# Mutating a nanobody against a YqcC family protein

The starting design is a 125-residue nanobody that sits against a YqcC family protein from Oceanospirillales, gripping it with CDR2 and CDR3. Every structure and binding outcome here is predicted, and nothing has been measured.

Target: MTTGRNHISMLLVDLRVEMERLDLWSEHYPSEEAMASVEPFAVDTMDLEQWLQFFFIARLQAILDAQAPLPASCEIAPYAEQRFQDRADTTNLIRIIQKIDAAVTESK

Starting binder: QVQLQESGGGLVQAGGSLRLSCAASGRTSSIHAMGWFRQAPGKEREFVAAIKRKSGYTKYVDSVKGRFTISRDNSKNTVYLEMNSLKPEDTAVYYCGASEKKTSFLSEEKFYDYWGQGTQVTVSS

A model of the two together, with the target as the first chain:
């Protein structure tokens, strides 16, 4: 239980570091309109990497910090594979996302 | 401190091709991304494509995916927009923009600090 949450925390660090390496991490916030999205993955207002930074990582870190219940499942990897299919240097990014999907789903 | 000069616009038949160029001069070492926007008469300027200078990461508006290709030549501080399978709906003034901001929000014009004068692209049916 605690070990699984520690693993998820380390994977979130790995995710951020890899996003920074790939030039996918923004130093600027999205518009208020973009952050107000109610669509899955905020698909109407942002790309997947922006959703990862501003919704997913932030929310999951808050859950870990509060020791709150984890989501029942996490299936981001298929969307990441489609999003980055034209960018060959994203293999490690996809692998990290796959590990996060598995770790969240297994840690209940 | 950065000047942008577009070239390559013109009149072309539907289905044809054009290649736009945007040359940056001045303090170009501060540029993190360059992109293309377009504005048809009576409409707001809309995002077309962008490329990050170091990584080469590209982004396109959906309506041009598969038809337009953005590329860069960092040795000349120049970006290119290769436009294929042109449609009358692509008719617009095309503007080059450059950003000094390290942002993933390449489609938002507020993150672009410098703009060219624009080059007209007209696609006849």
């Amino acid at each position: 239980m605690t070990t699984g949450r520690n693993h998820i925390s380390m994977l979130l660090v790995d995710l951020r570091v890899e996003m920074e390496r790939l030039d996918l991490w923004s130093e600027h916030y999205p518009s208020e309109e973009a952050m107000a999205s109610v669509e899955p993955f905020a698909v109407d207002t942002m790309d997947l990497e922006q959703w990862l930074q501003f919704f997913f990582i932030a929310r999951l870190q808050a859950i870990l910090d509060a020791q709150a219940p984890l989501p029942a499942s996490c299936e981001i990897a298929p969307y990441a594979e489609q999003r980055f299919q034209d960018r060959a240097d994203t293999t490690n990014l996809i692998r990290i996302i796959q590990k996060i999907d598995a770790a969240v789903t297994e840690s209940k | 401190q950065v000047q942008l000069q577009e070239s390559g616009g013109g009149l072309v038949q539907a289905g044809g091709s054009l290649r736009l160029s945007c040359a940056a001069s001045g303090r170009t070492s501060s540029i993190h991304a360059m992109g293309w926007f377009r504005q048809a008469p009576g409409k707001e300027r809309e995002f077309v494509a962008a490329i990050k200078r170091k990584s080469g990461y590209t982004k396109y508006v959906d309506s041009v995916k598969g038809r337009f290709t953005i590329s860069r030549d960092n040795s000349k501080n120049t970006v290119y927009l290769e436009m294929n399978s042109l449609k009358p709906e692509d008719t617009a003034v095309y503007y080059c923009g450059a950003s000094e901001k390290k942002t993933s929000f390449l489609s938002e014009e507020k993150f672009y600090d410098y703009w060219g004068q624009g080059t007209q692209v007209t696609v006849s049916s």

Numbering is sequential along each chain, with no antibody scheme. CDR3 follows the target loop from S26 to P30 and reaches Q50 on a helix. CDR2 meets target D23 and L24, along with D47, E49, R83 and R87. All mutations are on the binder, and the starting design is the first lead.

## Trial 1: K101T

K101 in CDR3 packs against target H28. Computationally, K101T binds less favorably than the current lead. The variant has no reliable placement, perhaps because threonine is too short to lie along the histidine ring.

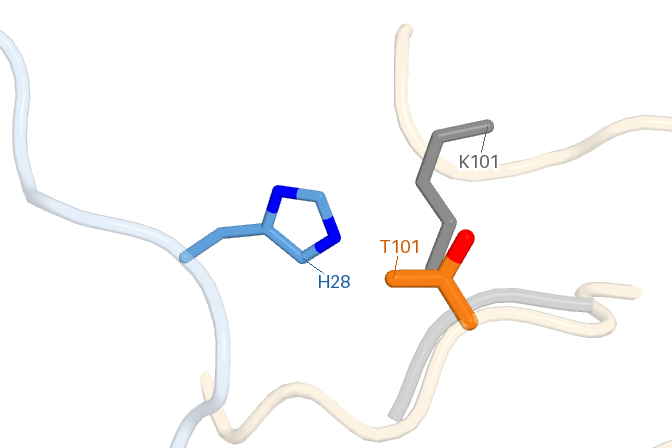
K101T near target H28, with the old side chain gray, the new one orange and target residues blue. Only one of the repeated predictions is pictured each time, with dashes for its possible hydrogen bonds; the text follows the consensus of the predictions, so the two can differ.

## Trial 2: Y57I

Y57 in CDR2 rests on target L24 and R87 and hydrogen bonds to E49 and R83. The Y57I binder is predicted to outperform the current lead, so it takes over. Isoleucine gives up both hydrogen bonds but packs against D23, L24 and R87. Binder S104 gains packing on target Q50, while binder K52 loses its packing on D23. A compact, nonpolar fit beside L24 seems to outweigh the lost bonds.

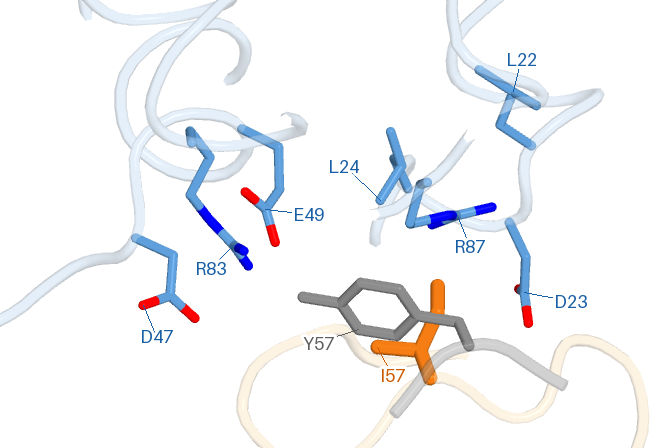
Y57I among target D23, L24, E49, R83 and R87.

## Trial 3: I57V+K110H

I57 packs on target D23, L24 and R87, while K110 in CDR3 only grazes S31. Given I57V+K110H, the model expects diminished binding. Valine just brushes L24 and R87, and histidine makes no lasting contact. The smaller valine may underfill the site, but either mutation could be responsible.

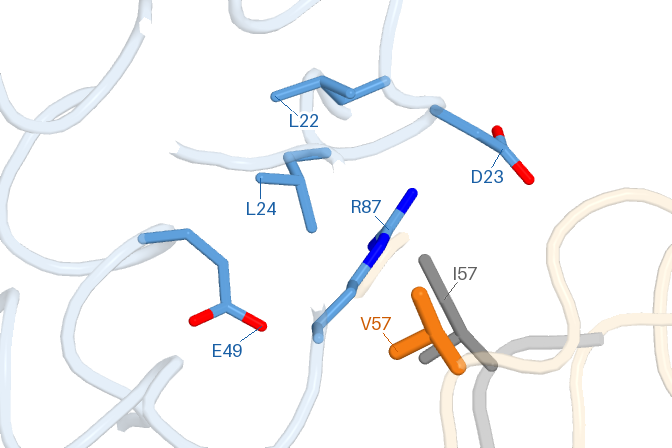
I57V beside target D23, L24 and R87.

## Trial 4: F105E

F105 in CDR3 lies against target P30, Q50 and F54. Our model suggests that F105E hinders recognition of the target. No dependable pose emerges, plausibly because a carboxylate is a poor partner for the proline and phenylalanine rings.

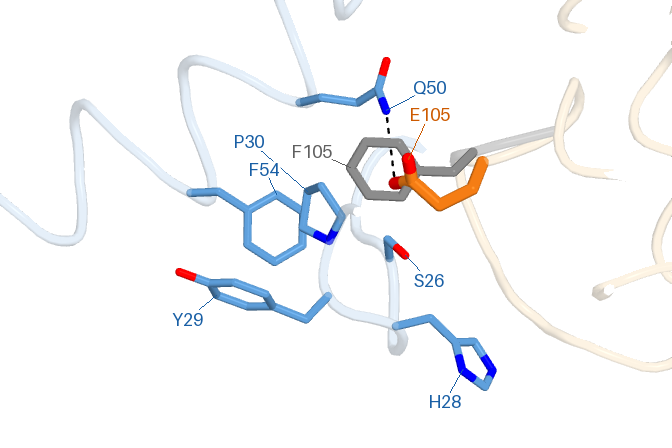
F105E near target P30, Q50 and F54.

## Trial 5: K101N

This trial replaces the lysine lying on target H28 with a small amide. With K101N, predicted binding is sharply down against the current lead. The docking becomes uncertain. Like threonine, asparagine lacks lysine's reach and charge, and either could matter.

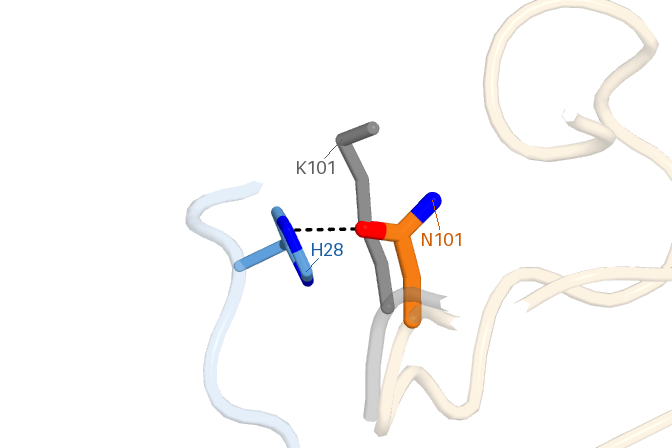
K101N beside target H28.

## Trial 6: K101S+K102R

K101 touches target H28, and K102 packs on E27 while their backbones hydrogen bond. Computationally, K101S+K102R binds far less favorably than the current lead. The model cannot settle on a pose. Shortening residue 101 fits the earlier losses, but arginine's share is unknown.

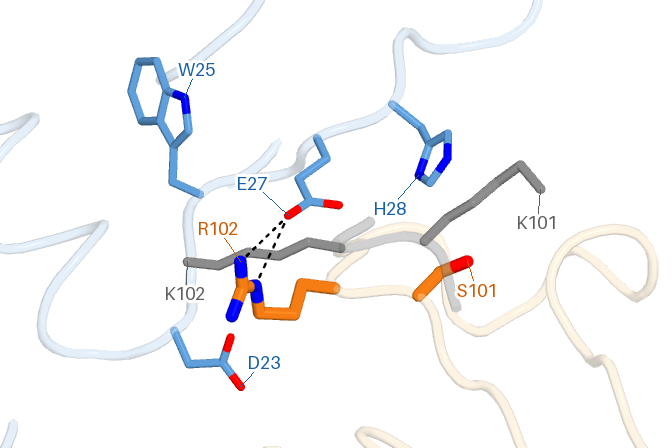
K101S+K102R near target W25, E27 and H28.

## Trial 7: K52Y

K52 in CDR2 forms a salt bridge with target D23 and hydrogen bonds to its backbone. The K52Y binder is predicted to underperform the current lead. Its placement is unreliable. Tyrosine cannot form the salt bridge, and in this background apparently nothing compensates.

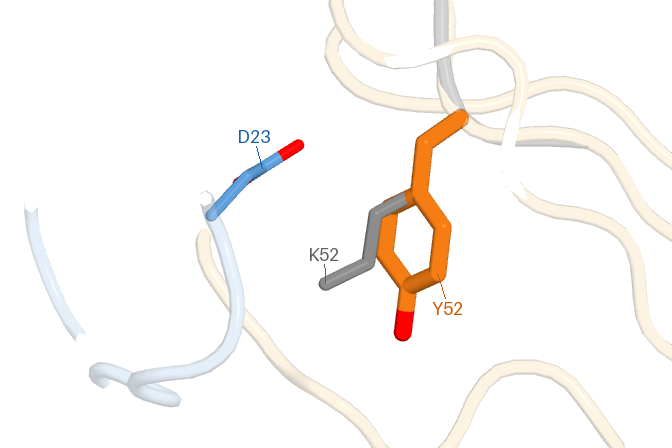
K52Y beside target D23, with the variant laid onto the earlier design's pose.

## Trial 8: F105Y

This mutation adds a hydroxyl to the ring facing target P30, Q50 and F54. Given F105Y, the model expects greatly diminished binding. No trustworthy pose remains. Taken with F105E, this suggests a snug site that disfavors a polar tip.

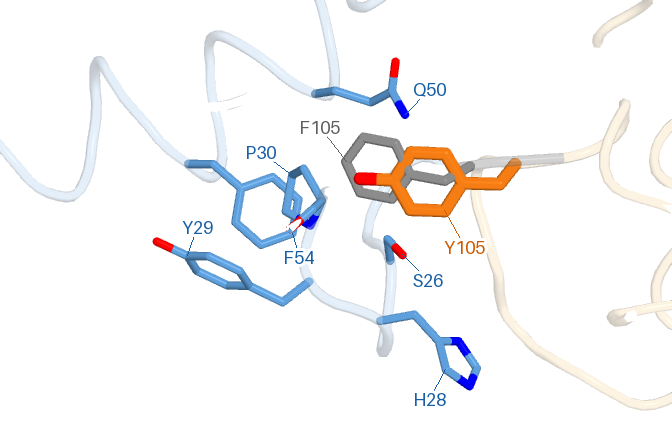
F105Y facing target P30, Q50 and F54.

## Trial 9: K102H

K102 holds target E27 through packing and a backbone hydrogen bond. Our model suggests that K102H severely hinders recognition. The complex is poorly defined. Histidine retains the backbone groups, so the likelier loss is lysine's long, positive side chain beside the glutamate.

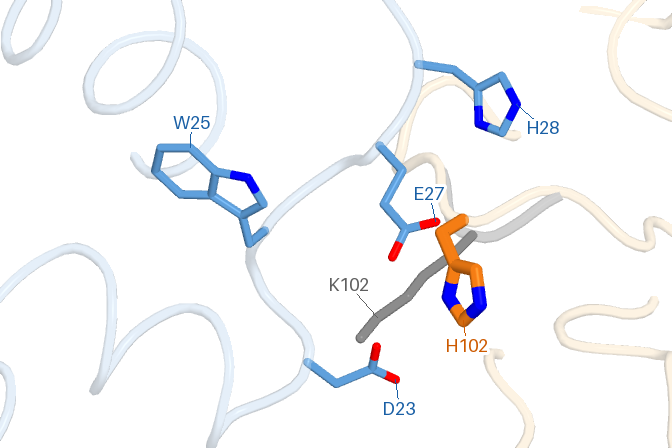
K102H near target W25 and E27, with the variant laid onto the earlier design's pose.

## Trial 10: F111H

F111 in CDR3 packs against target H28. With F111H, predicted binding is about level with the current lead, which stays. Histidine only skims H28 and Y29, but binder F105 picks up target S26, and binder E108 hydrogen bonds to target S31. These gains may offset the lighter packing.

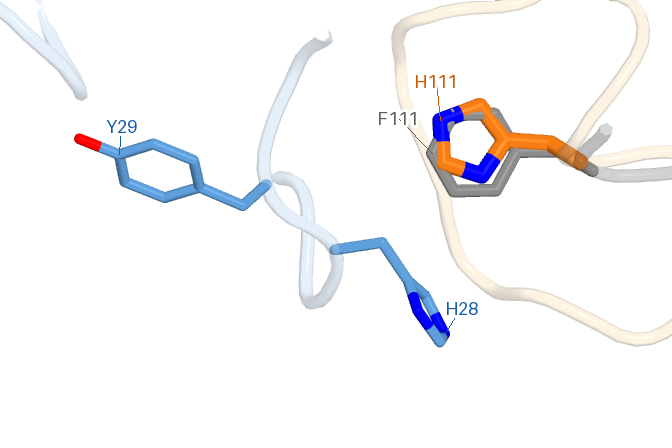
F111H beside target H28 and Y29.

## Trial 11: K102S

Here serine replaces the lysine resting on target E27. Computationally, K102S binds much less favorably than the current lead. There is no convincing pose. As with histidine, the backbone bond alone seems insufficient without lysine's length or charge.

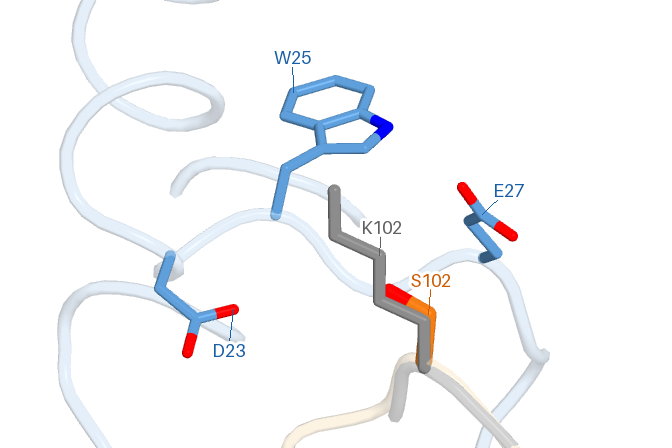
K102S near target W25 and E27, with the variant laid onto the earlier design's pose.

## Trial 12: I57K

I57 nestles against target D23, L24 and R87. The I57K binder is predicted to fall short of the current lead. It docks without confidence. Although there are acidic residues nearby, lysine may pack poorly on L24 and be repelled by R87.

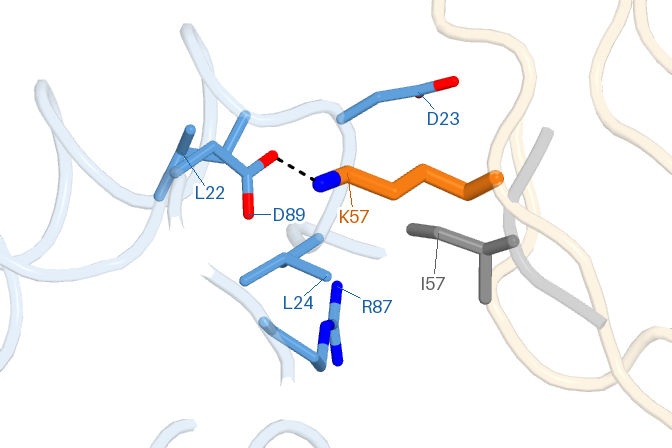
I57K among target D23, L24, R87 and D89.

## Trial 13: S104L

S104 in CDR3 packs on target Q50, and its backbone hydrogen bonds to S26 and Q50. Given S104L, the model expects much weaker binding. The pose becomes uncertain. With the backbone this close to the target, leucine may simply be too large.

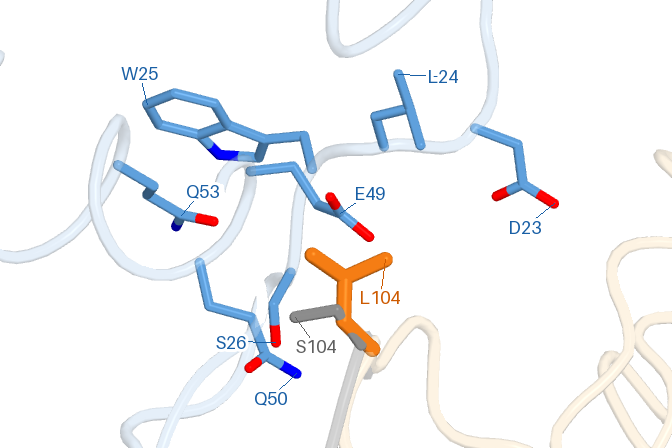
S104L among target L24, W25, S26 and Q50.

## Trial 14: K59N

K59 in CDR2 makes a salt bridge with target D47. Our model suggests that K59N hinders recognition. No clear binding mode survives, probably because the shorter, neutral asparagine cannot replace the charge pair.

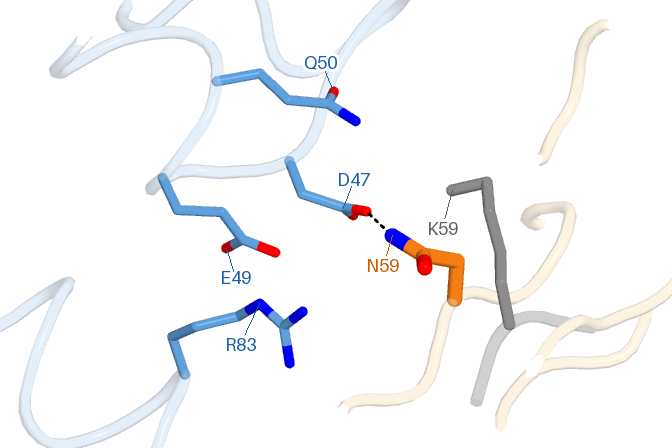
K59N near target D47, E49 and Q50.

## Trial 15: K110G

K110 makes only glancing contact with target S31. With K110G, predicted binding is far below that of the current lead. The model finds no firm placement, and so slight a contact does not explain that. Glycine might loosen CDR3 itself.

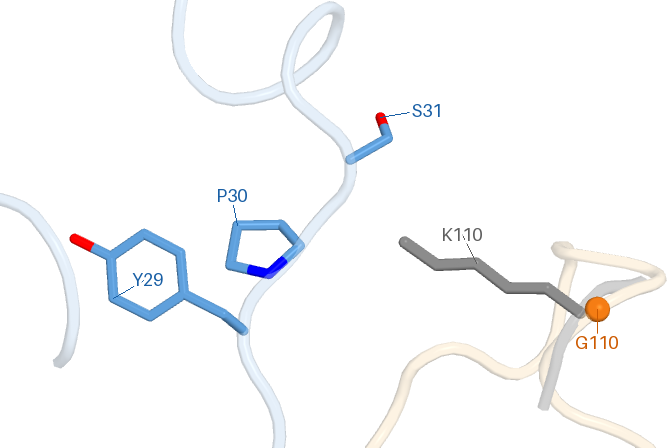
K110G near target Y29, P30 and S31, with the variant laid onto the earlier design's pose.

## Trial 16: S104T+L106I

S104 sits against target S26 and Q50, while L106, also in CDR3, has no consistent target contact. Computationally, S104T+L106I binds more favorably than the current lead, and both mutations are carried forward.

T104 packs against L24, W25, S26 and Q50, and hydrogen bonds to Q50 through both backbone and side chain. I106 stays off the target. Binder K52 regains packing on D23, and binder F105 gains S26. Threonine may fill space that leucine would overcrowd while keeping a hydroxyl, but I106 could also help shape the loop, so neither gets sole credit.

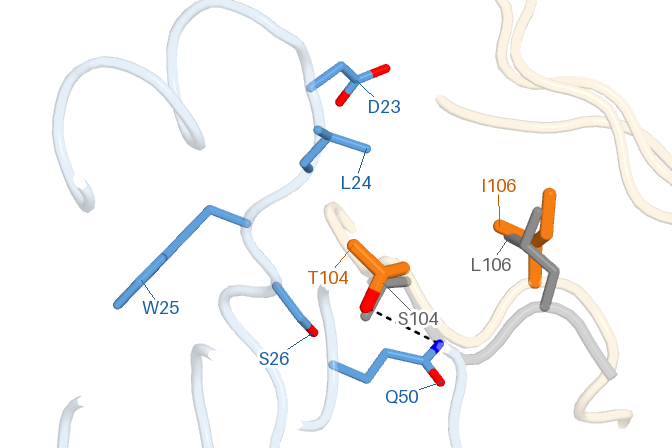
S104T+L106I near target L24, W25, S26 and Q50.

## Trial 17: K52Y

In the current lead, K52 packs on target D23, salt bridges to it and hydrogen bonds to its backbone. This time the K52Y binder is predicted to outperform the current lead, and it becomes the new one.

Tyrosine keeps only the packing on D23, and the pose shifts. Binder H32 in CDR1 now touches D23, and binder S55 moves its packing from D23 to L22, hydrogen bonding to that residue's backbone. Binder I57 leaves D23 and R87. The only difference from trial 7 is S104T+L106I, so a better-seated CDR3 may let CDR2 rearrange without the salt bridge.

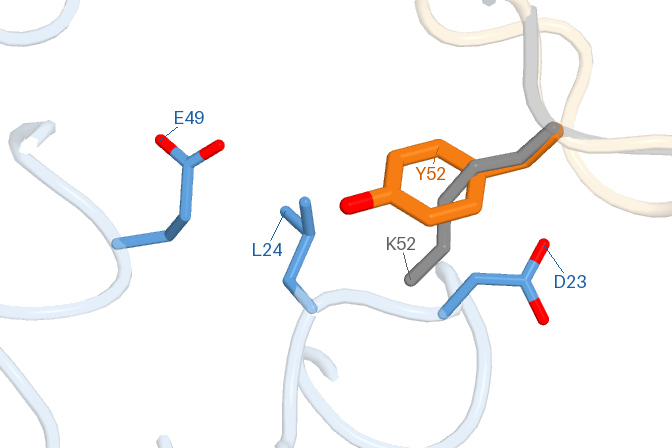
K52Y near target D23, L24 and E49, with the old binder laid onto the new pose.

## The resulting design

The best design carries K52Y+Y57I+S104T+L106I. It is predicted to bind far better than the start, with a confidently modelled interface.

Final binder: QVQLQESGGGLVQAGGSLRLSCAASGRTSSIHAMGWFRQAPGKEREFVAAIYRKSGITKYVDSVKGRFTISRDNSKNTVYLEMNSLKPEDTAVYYCGASEKKTTFISEEKFYDYWGQGTQVTVSS

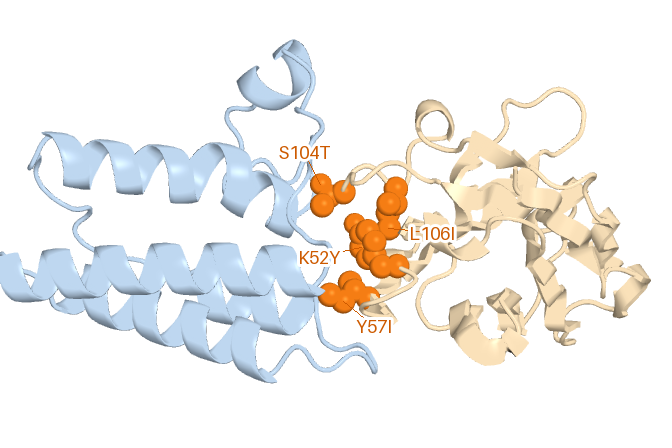
The final complex, with the target pale blue, the binder pale orange and side chains that differ from the start as orange spheres.

## What this target wants

The predictions favor a CDR3 fitted closely to the target loop from L24 to P30. Long, positive lysines suit binder positions 101 and 102, against target H28 and E27, while binder T103 hydrogen bonds to S26. Position 104 appears to need a small hydroxyl-bearing residue next to target Q50, with threonine favored when paired with I106. Position 105 prefers phenylalanine against target P30 and Q50. Position 111 is more forgiving, accepting phenylalanine or histidine.

In CDR2, the predictions favor isoleucine at 57, which ends up packed against target L22, L24, F84 and T90. Beside it, binder T58 hydrogen bonds to target R83 and D86, and binder K59 supplies the positive charge for target D47. Binder H32, Y52 and S55 gather around target D23, although tyrosine at 52 is favored only with S104T+L106I in place.

The predictions argue against shortening the lysines at 59, 101 and 102, or placing lysine at 57, leucine at 104 or a polar tip at 105. They also disfavor glycine at 110, even though that position hardly meets the target.